# A nanobody against an ACB domain-containing protein

A tyrosine flanked by two lysines stood out on one helix of the target, an ACB domain-containing protein. Its side chain offered both an aromatic ring for packing and a hydroxyl for hydrogen bonding.

Target sequence: MPSAEFEEKAKAVSNLKTRPDDDALLKLYGLYKQATVGDNNTDKPGMFDLKGKYKWQAWKDLEGTSQEDAEQQYIAFATELIEKDN

Starting nanobody (VHH, 124 residues): QVQLVESGGGLVQAGGSLRLSCAASGFISSISAMAWFRRAPGKEREFVAAIRWRSSITFYTDSVKGRFTISRDHAKNTVSLQMNSLRPEDTAVYYCAAYDLAKGLDSDEQIIYWGQGTRVTVSA

Structure prediction before any mutation:
Amino acid sequence: MPSAEFEEKAKAVSNLKTRPDDDALLKLYGLYKQATVGDNNTDKPGMFDLKGKYKWQAWKDLEGTSQEDAEQQYIAFATELIEKDN
Amino acid sequence: QVQLVESGGGLVQAGGSLRLSCAASGFISSISAMAWFRRAPGKEREFVAAIRWRSSITFYTDSVKGRFTISRDHAKNTVSLQMNSLRPEDTAVYYCAAYDLAKGLDSDEQIIYWGQGTRVTVSA
């Protein structure tokens, strides 16, 4: 189960003053899914779903990363984004 | 309205190279990403590669990884596909697509604009 700190950071990044760029959003998405679900064993998105392809790949690229390690990476990256938003 | 014009198609021998180009015009400020698709004779259209317009992040279908490179030129509003080590199975009409990823990555909505296609033939 994700930690209270993980949940706190997830809420904070959704409320940033400046929306993170798409690269940062994809990194957050991949780490969030790896931390909460584990490896991506879902089917690839449909051929025309470019958003889905980028999201799916961002999560798939983390295959083999433990849920605990993904949580720590998420917290570290989210903290960086929150600090830059000041 | 976004208009896309592909160029660079042609006949090439297996093992050869070809560079496709796609020029975007019109209301291009809404474009978030550009992609290449292809349709081989008797087959359905398939995804080839995509690039996000403001970053260097790319995505390739497995069969072209290491052989094809997608790139962009912001000054010319063009996307290119460098195709190396071409194989007969790469023979297809190649279509340029521009994506408006409306509402960012936290929505499933996306709008796709299509070019008319450029033919690539790879001879054995």

All structures and binding outcomes here were computed, and none was measured at the bench. A script chose each substitution and applied it to the running best. Residues are numbered sequentially along each chain rather than by an antibody scheme, and they belong to the binder unless marked as the target's.

## CDR2 and CDR3 of the starting nanobody

Trial 1 made A50W in CDR2, and this variant was predicted to bind worse than the start. Neither design could be placed reliably on the target, so no contacts explained the cost of trading a methyl group for a bulky indole. The start remained the running best.

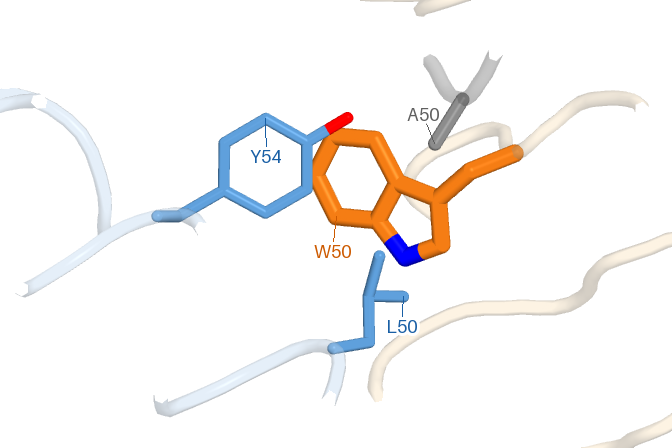
Close-up of A50W, with the old side chain in gray, the new one in orange, and target L50 and Y54 in blue. These views use one predicted model apiece and draw its polar contacts as dashes; the text follows the consensus of the predictions, so the two can differ.

Once trial 2 introduced Y99N in CDR3, the nanobody became a weaker predicted binder. A short amide replaced a large aromatic side chain, but the binding geometry stayed uncertain and the cause could not be traced. Y99 was kept.

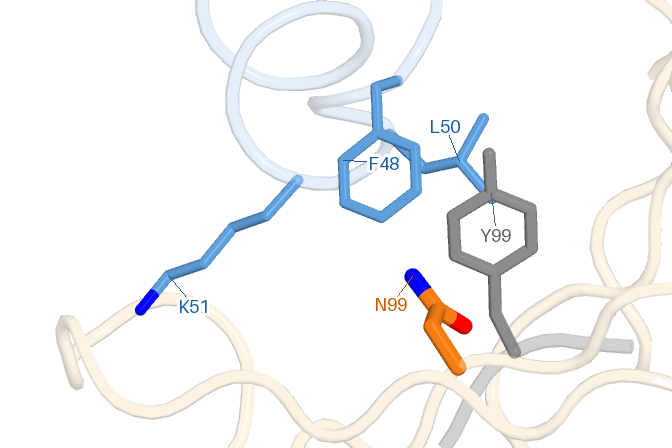
Y99N is shown with target F48, L50 and K51.

After A50V in trial 3, the modelled interface was plausibly less stable. Again there was no dependable pose. Both larger residues tried here had done worse than alanine, which suggested limited room at position 50, and A50 stayed.

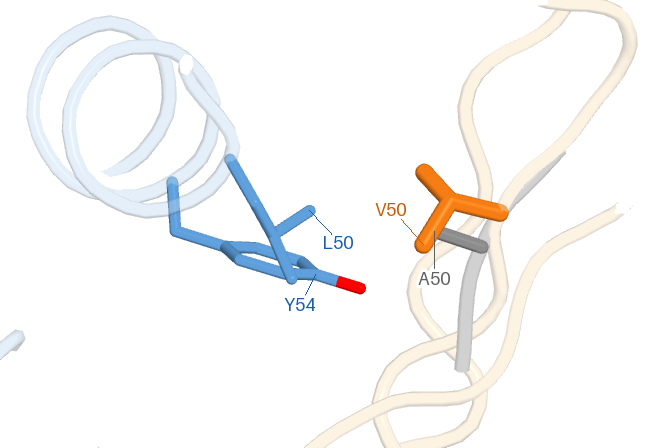
A50V is shown with target L50 and Y54.

Trial 4 made L105E in CDR3, and the variant was predicted to bind about as well as the start. Exchanging a hydrophobic side chain for an acid left the nanobody's placement unresolved, and the substitution was not carried forward.

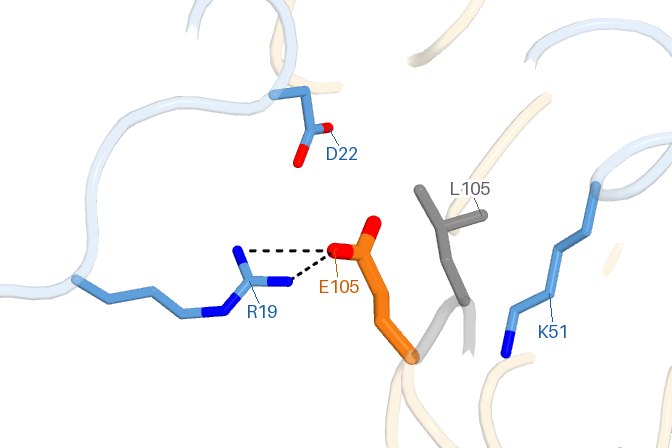
L105E is shown with target R19, D22 and K51, with the old binder laid onto the new pose.

With D106Y in trial 5, the nanobody was expected to be a weaker binder. This CDR3 substitution removed a negative charge and added a ring. No trustworthy contacts were available to interpret it, and D106 was retained.

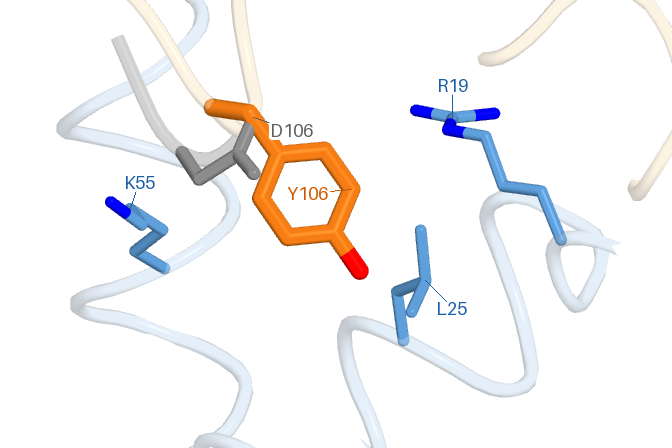
D106Y is shown with target R19, L25 and K55.

The computed interface after R52F, in trial 6, was plausibly as stable as before. An aromatic ring in place of this positive charge in CDR2 still gave no settled binding mode, and the start remained the running best.

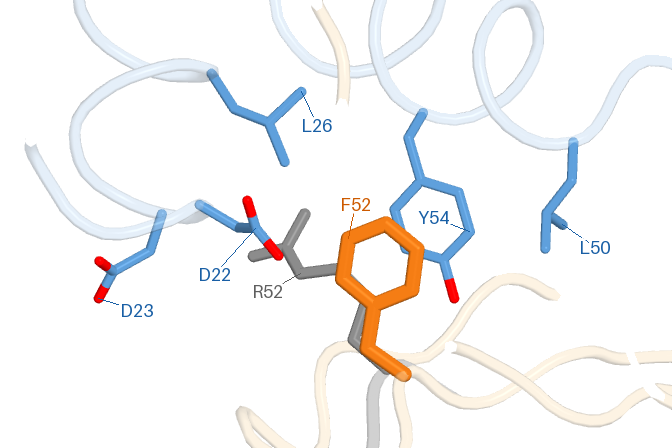
R52F is shown with target D22, D23, L26, L50 and Y54.

## Position 59 in CDR2

Trial 7 made F59I, and this variant was predicted to bind better. The nanobody now took a well-defined position, with I59 lying against target K53, Y54 and Q57. A compact, branched hydrocarbon may have fitted beside the tyrosine ring and the lysine's carbon chain more easily than phenylalanine, although F59 had no reliable contacts for comparison. The F59I design became the running best.

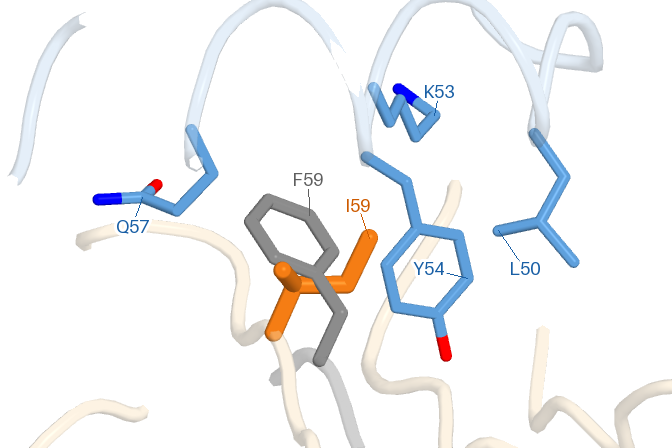
F59I is shown with target L50, K53, Y54 and Q57.

Once trial 8 introduced I59W, the nanobody became a weaker binder in the prediction. Whereas isoleucine had rested on target K53, Y54 and Q57, tryptophan left the whole pose uncertain again. Together with the phenylalanine result, this suggested that a large ring suited this stretch of helix poorly. I59 stayed.

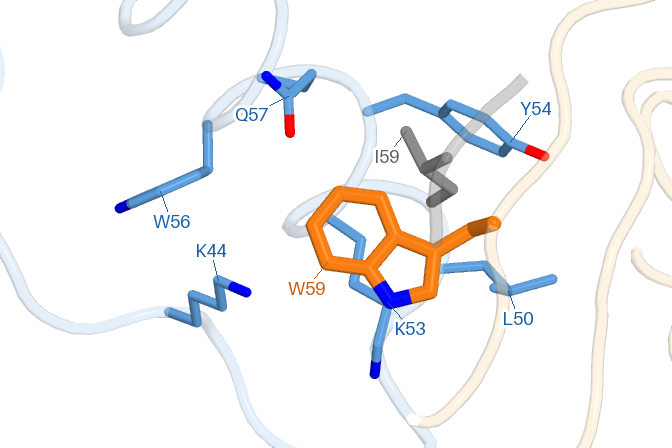
I59W is shown with target K44, L50, K53, Y54, W56 and Q57.

## Positions 101, 105 and 110 in CDR3

After L101F in trial 9, the modelled interface was plausibly far more stable. Leucine had touched only target K51, while phenylalanine packed against target L50, K51 and Y54 and made a backbone hydrogen bond to that lysine. Elsewhere, framework F47 met target L50, and the A50 backbone gained a hydrogen bond to target Y54. The broad nonpolar ring probably bridged neighbouring turns of the helix and helped seat the rest of the nanobody. L101F joined F59I in the running best.

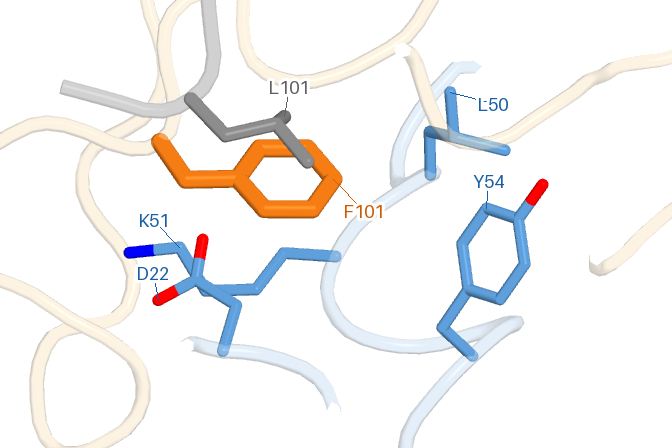
L101F is shown with target D22, L50, K51 and Y54.

Trial 10 made F101Y, and the variant was predicted to bind worse. Tyrosine still packed against target K51 but no longer against target L50 or Y54, and the backbones of residues 101 and 102 lost their hydrogen bonds to target K51. The added hydroxyl was perhaps too bulky or too polar for the place the ring had occupied. F101 was kept.

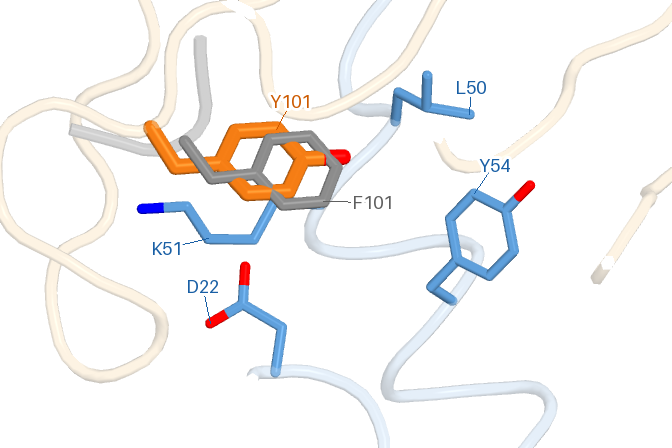
F101Y is shown with target D22, L50, K51 and Y54.

With F101D in trial 11, the nanobody became a weaker predicted binder. Aspartate retained only the packing against target K51. The A50 and I57 backbones lost their hydrogen bonds to target Y54, and R52 lost its salt bridge to target D23, although I57 picked up target L26. Of the four residues examined at position 101, only phenylalanine was both aromatic and wholly nonpolar, which likely explained its advantage. It stayed in place.

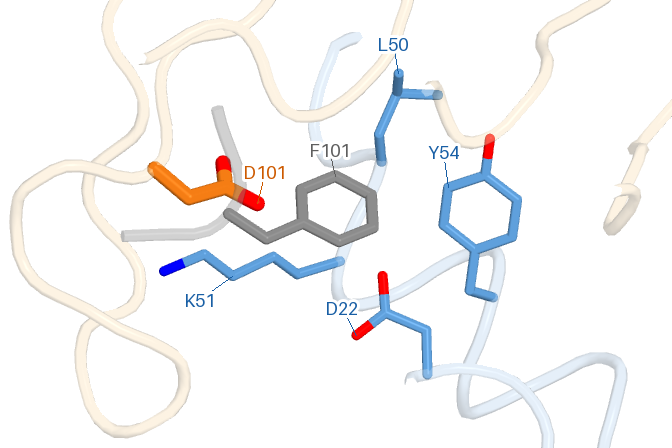
F101D is shown with target D22, L50, K51 and Y54.

The computed interface after L105D, in trial 12, was plausibly about as stable as before. Leucine had lain against target L25, L26 and K51, and aspartate gave up that packing while keeping the backbone hydrogen bond to target K55. Backbone bonds from A102 and E109 to target K51 also disappeared. The contacts did not explain why these losses cost so little. The running best was unchanged.

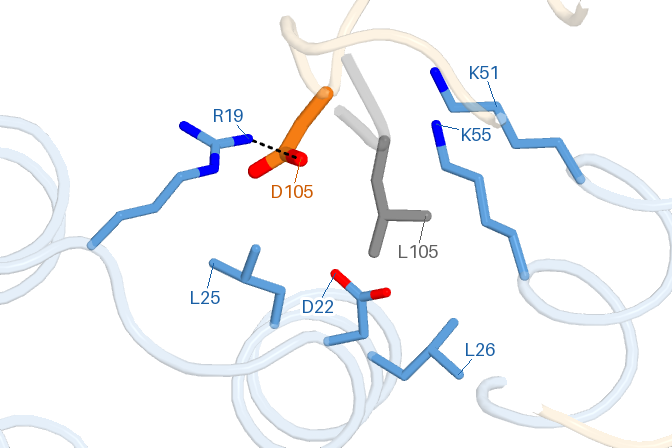
L105D is shown with target R19, D22, L25, L26, K51 and K55.

Trial 13 made L105E, this time with F59I and L101F present, and predicted binding was essentially no different. Glutamate kept the contact with target L25 and the backbone bond to target K55, but sat near the like charge of target D22. R52 lost its salt bridge to that aspartate, and F101 came away from target Y54. Since both acids were tolerated, the leucine's packing seemed dispensable, though L105 remained in the running best.

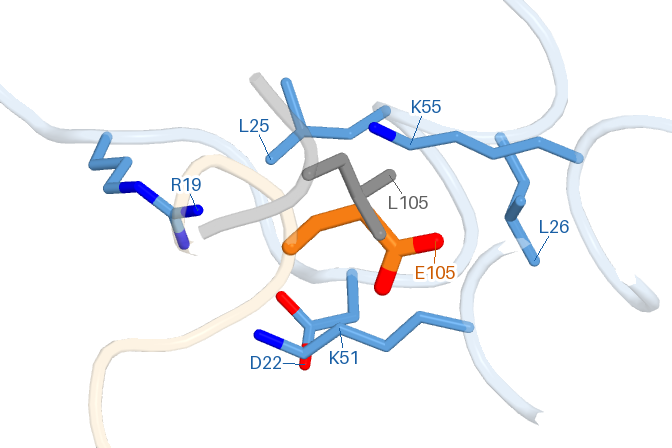
L105E is shown with target R19, D22, L25, L26, K51 and K55.

Once trial 14 introduced Q110H, the nanobody was expected to bind more weakly. Glutamine had packed against target D49 and K51 and hydrogen-bonded to target D49 and the backbone of target L50 and K51. Histidine only grazed target F48 and K51. R45 lost target F48, and target Y54 lost both the A50 backbone bond and the F101 packing, while L105 gained target D22. The rigid ring probably could not reproduce the amide's bonds where the target's loop entered the helix. Q110 was kept.

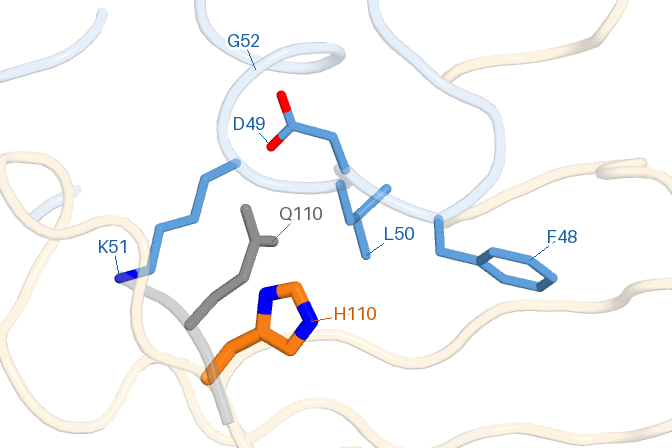
Q110H is shown with target F48, D49, L50, K51 and G52.

After Q110K in trial 15, the modelled interface was plausibly far less stable. Lysine made none of glutamine's hydrogen bonds, formed no salt bridge with target D49, and merely brushed target F48. Also lost were the packing of R45 against target F48, that of F101 against target Y54, and the A102 backbone bond to target K51. The start of a helix exposes backbone NH groups, so a cation unable to accept hydrogen bonds was probably a particularly poor match. Q110 again stayed.

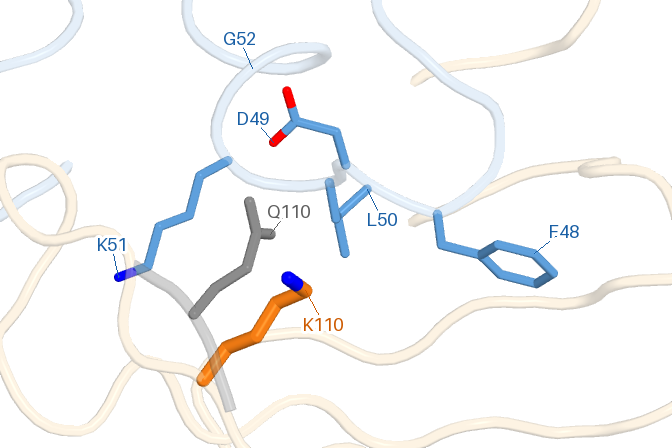
Q110K is shown with target F48, D49, L50, K51 and G52.

## CDR2 beside target D22, D23 and Y54

Trial 16 made R52L, and this variant was predicted to bind better. Arginine had formed salt bridges with target D22 and D23. Leucine gave these up but kept the packing and backbone hydrogen bond to target Y54. S55 went from hydrogen bonding with target D23 to packing against it, F101 lost target Y54, and A102 lost its backbone bond to target K51.

The contacts alone did not account for the gain. Possibly the salt bridges had barely repaid the cost of immobilising and partly desolvating arginine, while leucine covered the tyrosine more cheaply. Phenylalanine had made no clear difference here, but in a design without a settled pose. R52L was carried forward with F59I and L101F.

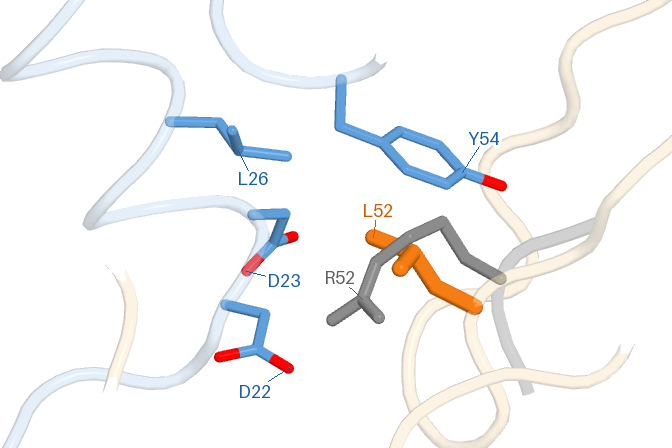
R52L is shown with target D22, D23, L26 and Y54.

With I57T in trial 17, the nanobody became neither a tighter nor a weaker predicted binder. Threonine preserved the packing and backbone bond to target Y54 and replaced isoleucine's packing against target D23 with a hydrogen bond. S55 also regained its hydrogen bond to that aspartate. These bonds may only have replaced ones otherwise made with water. I57 was retained.

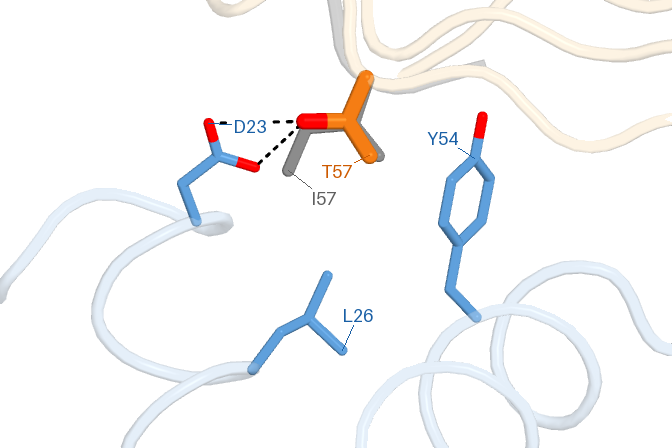
I57T is shown with target D23, L26 and Y54.

## CDR3 beside the target's F48 loop

The computed interface after I112R, in trial 18, was plausibly as stable as before. Isoleucine had scarcely reached target F48, whereas arginine packed against it and hydrogen-bonded to its backbone. The cost of ordering a long, flexible side chain may have cancelled the added contact. The substitution was not adopted.

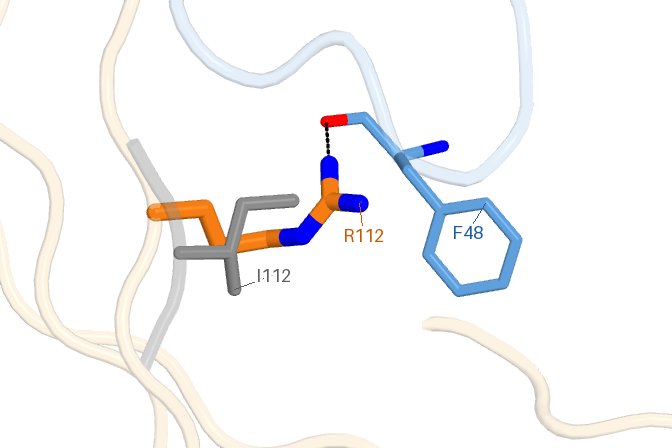
I112R is shown with target F48.

Trial 19 made Y99G, and the variant was predicted to bind worse. Tyrosine had hydrogen-bonded to the backbone of target F48 and rested against target L50, which glycine hardly touched. A35 and F37 gained contact with target L50 as A50 lost it, and L105 gained packing against target K55, but these shifts apparently did not compensate. Asparagine had also done worse in the starting design, consistent with a need for tyrosine's bulk and reach. Y99 stayed.

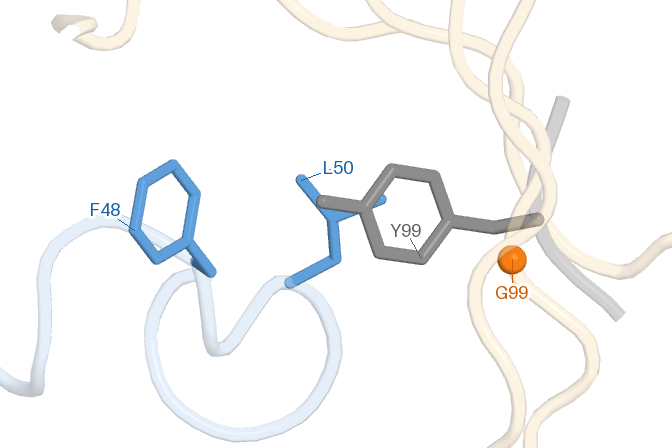
Y99G is shown with target F48 and L50.

## The whole interface

The best design overall carried R52L, F59I and L101F. It was predicted to bind far better than the start, and its interface was modelled with confidence.

Final sequence: QVQLVESGGGLVQAGGSLRLSCAASGFISSISAMAWFRRAPGKEREFVAAILWRSSITIYTDSVKGRFTISRDHAKNTVSLQMNSLRPEDTAVYYCAAYDFAKGLDSDEQIIYWGQGTRVTVSA

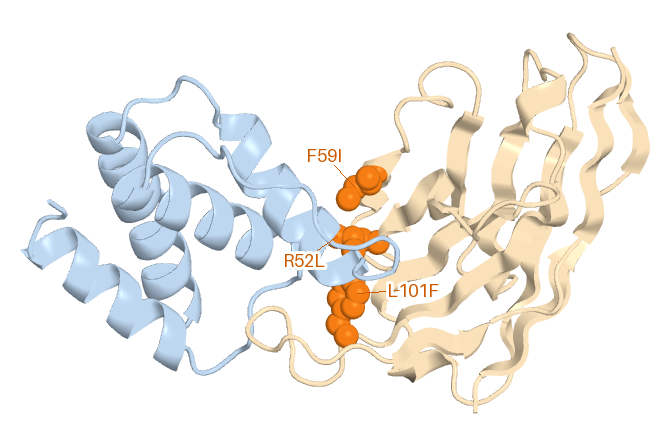
The whole final complex is shown with the target in pale blue, the binder in pale orange, and the side chains that differ from the start as orange spheres.

The predictions favored a binder that surrounded the target helix bearing L50, K51 and Y54. CDR2 enclosed target Y54 through backbone hydrogen bonds from A50, I51, L52 and I57, with packing from A50, L52, I57 and I59. CDR3 held target K51 through the backbones of F101, G104, S107 and E109. The framework covered target M47 and F48 with F37, R45, E46 and W114, and D62 paired with target K44, although no trial tested those framework positions.

Among the side chains tried, the predictions favored a small residue at position 50, branched aliphatic residues at 52 and 59, and a nonpolar aromatic ring at 101. They also favored tyrosine at 99 and glutamine at 110, both of which hydrogen-bonded to the target's backbone. Positions 57, 105 and 112 tolerated the polar or charged replacements tried without a clear gain, so extra hydrogen bonds were not in themselves a guide to better predicted binding. The choices the predictions argued against were added bulk at 50, large rings at 59, short side chains at 99, a hydroxyl or an acid at 101, tyrosine at 106 (tested only in the starting design), and histidine or especially lysine at 110.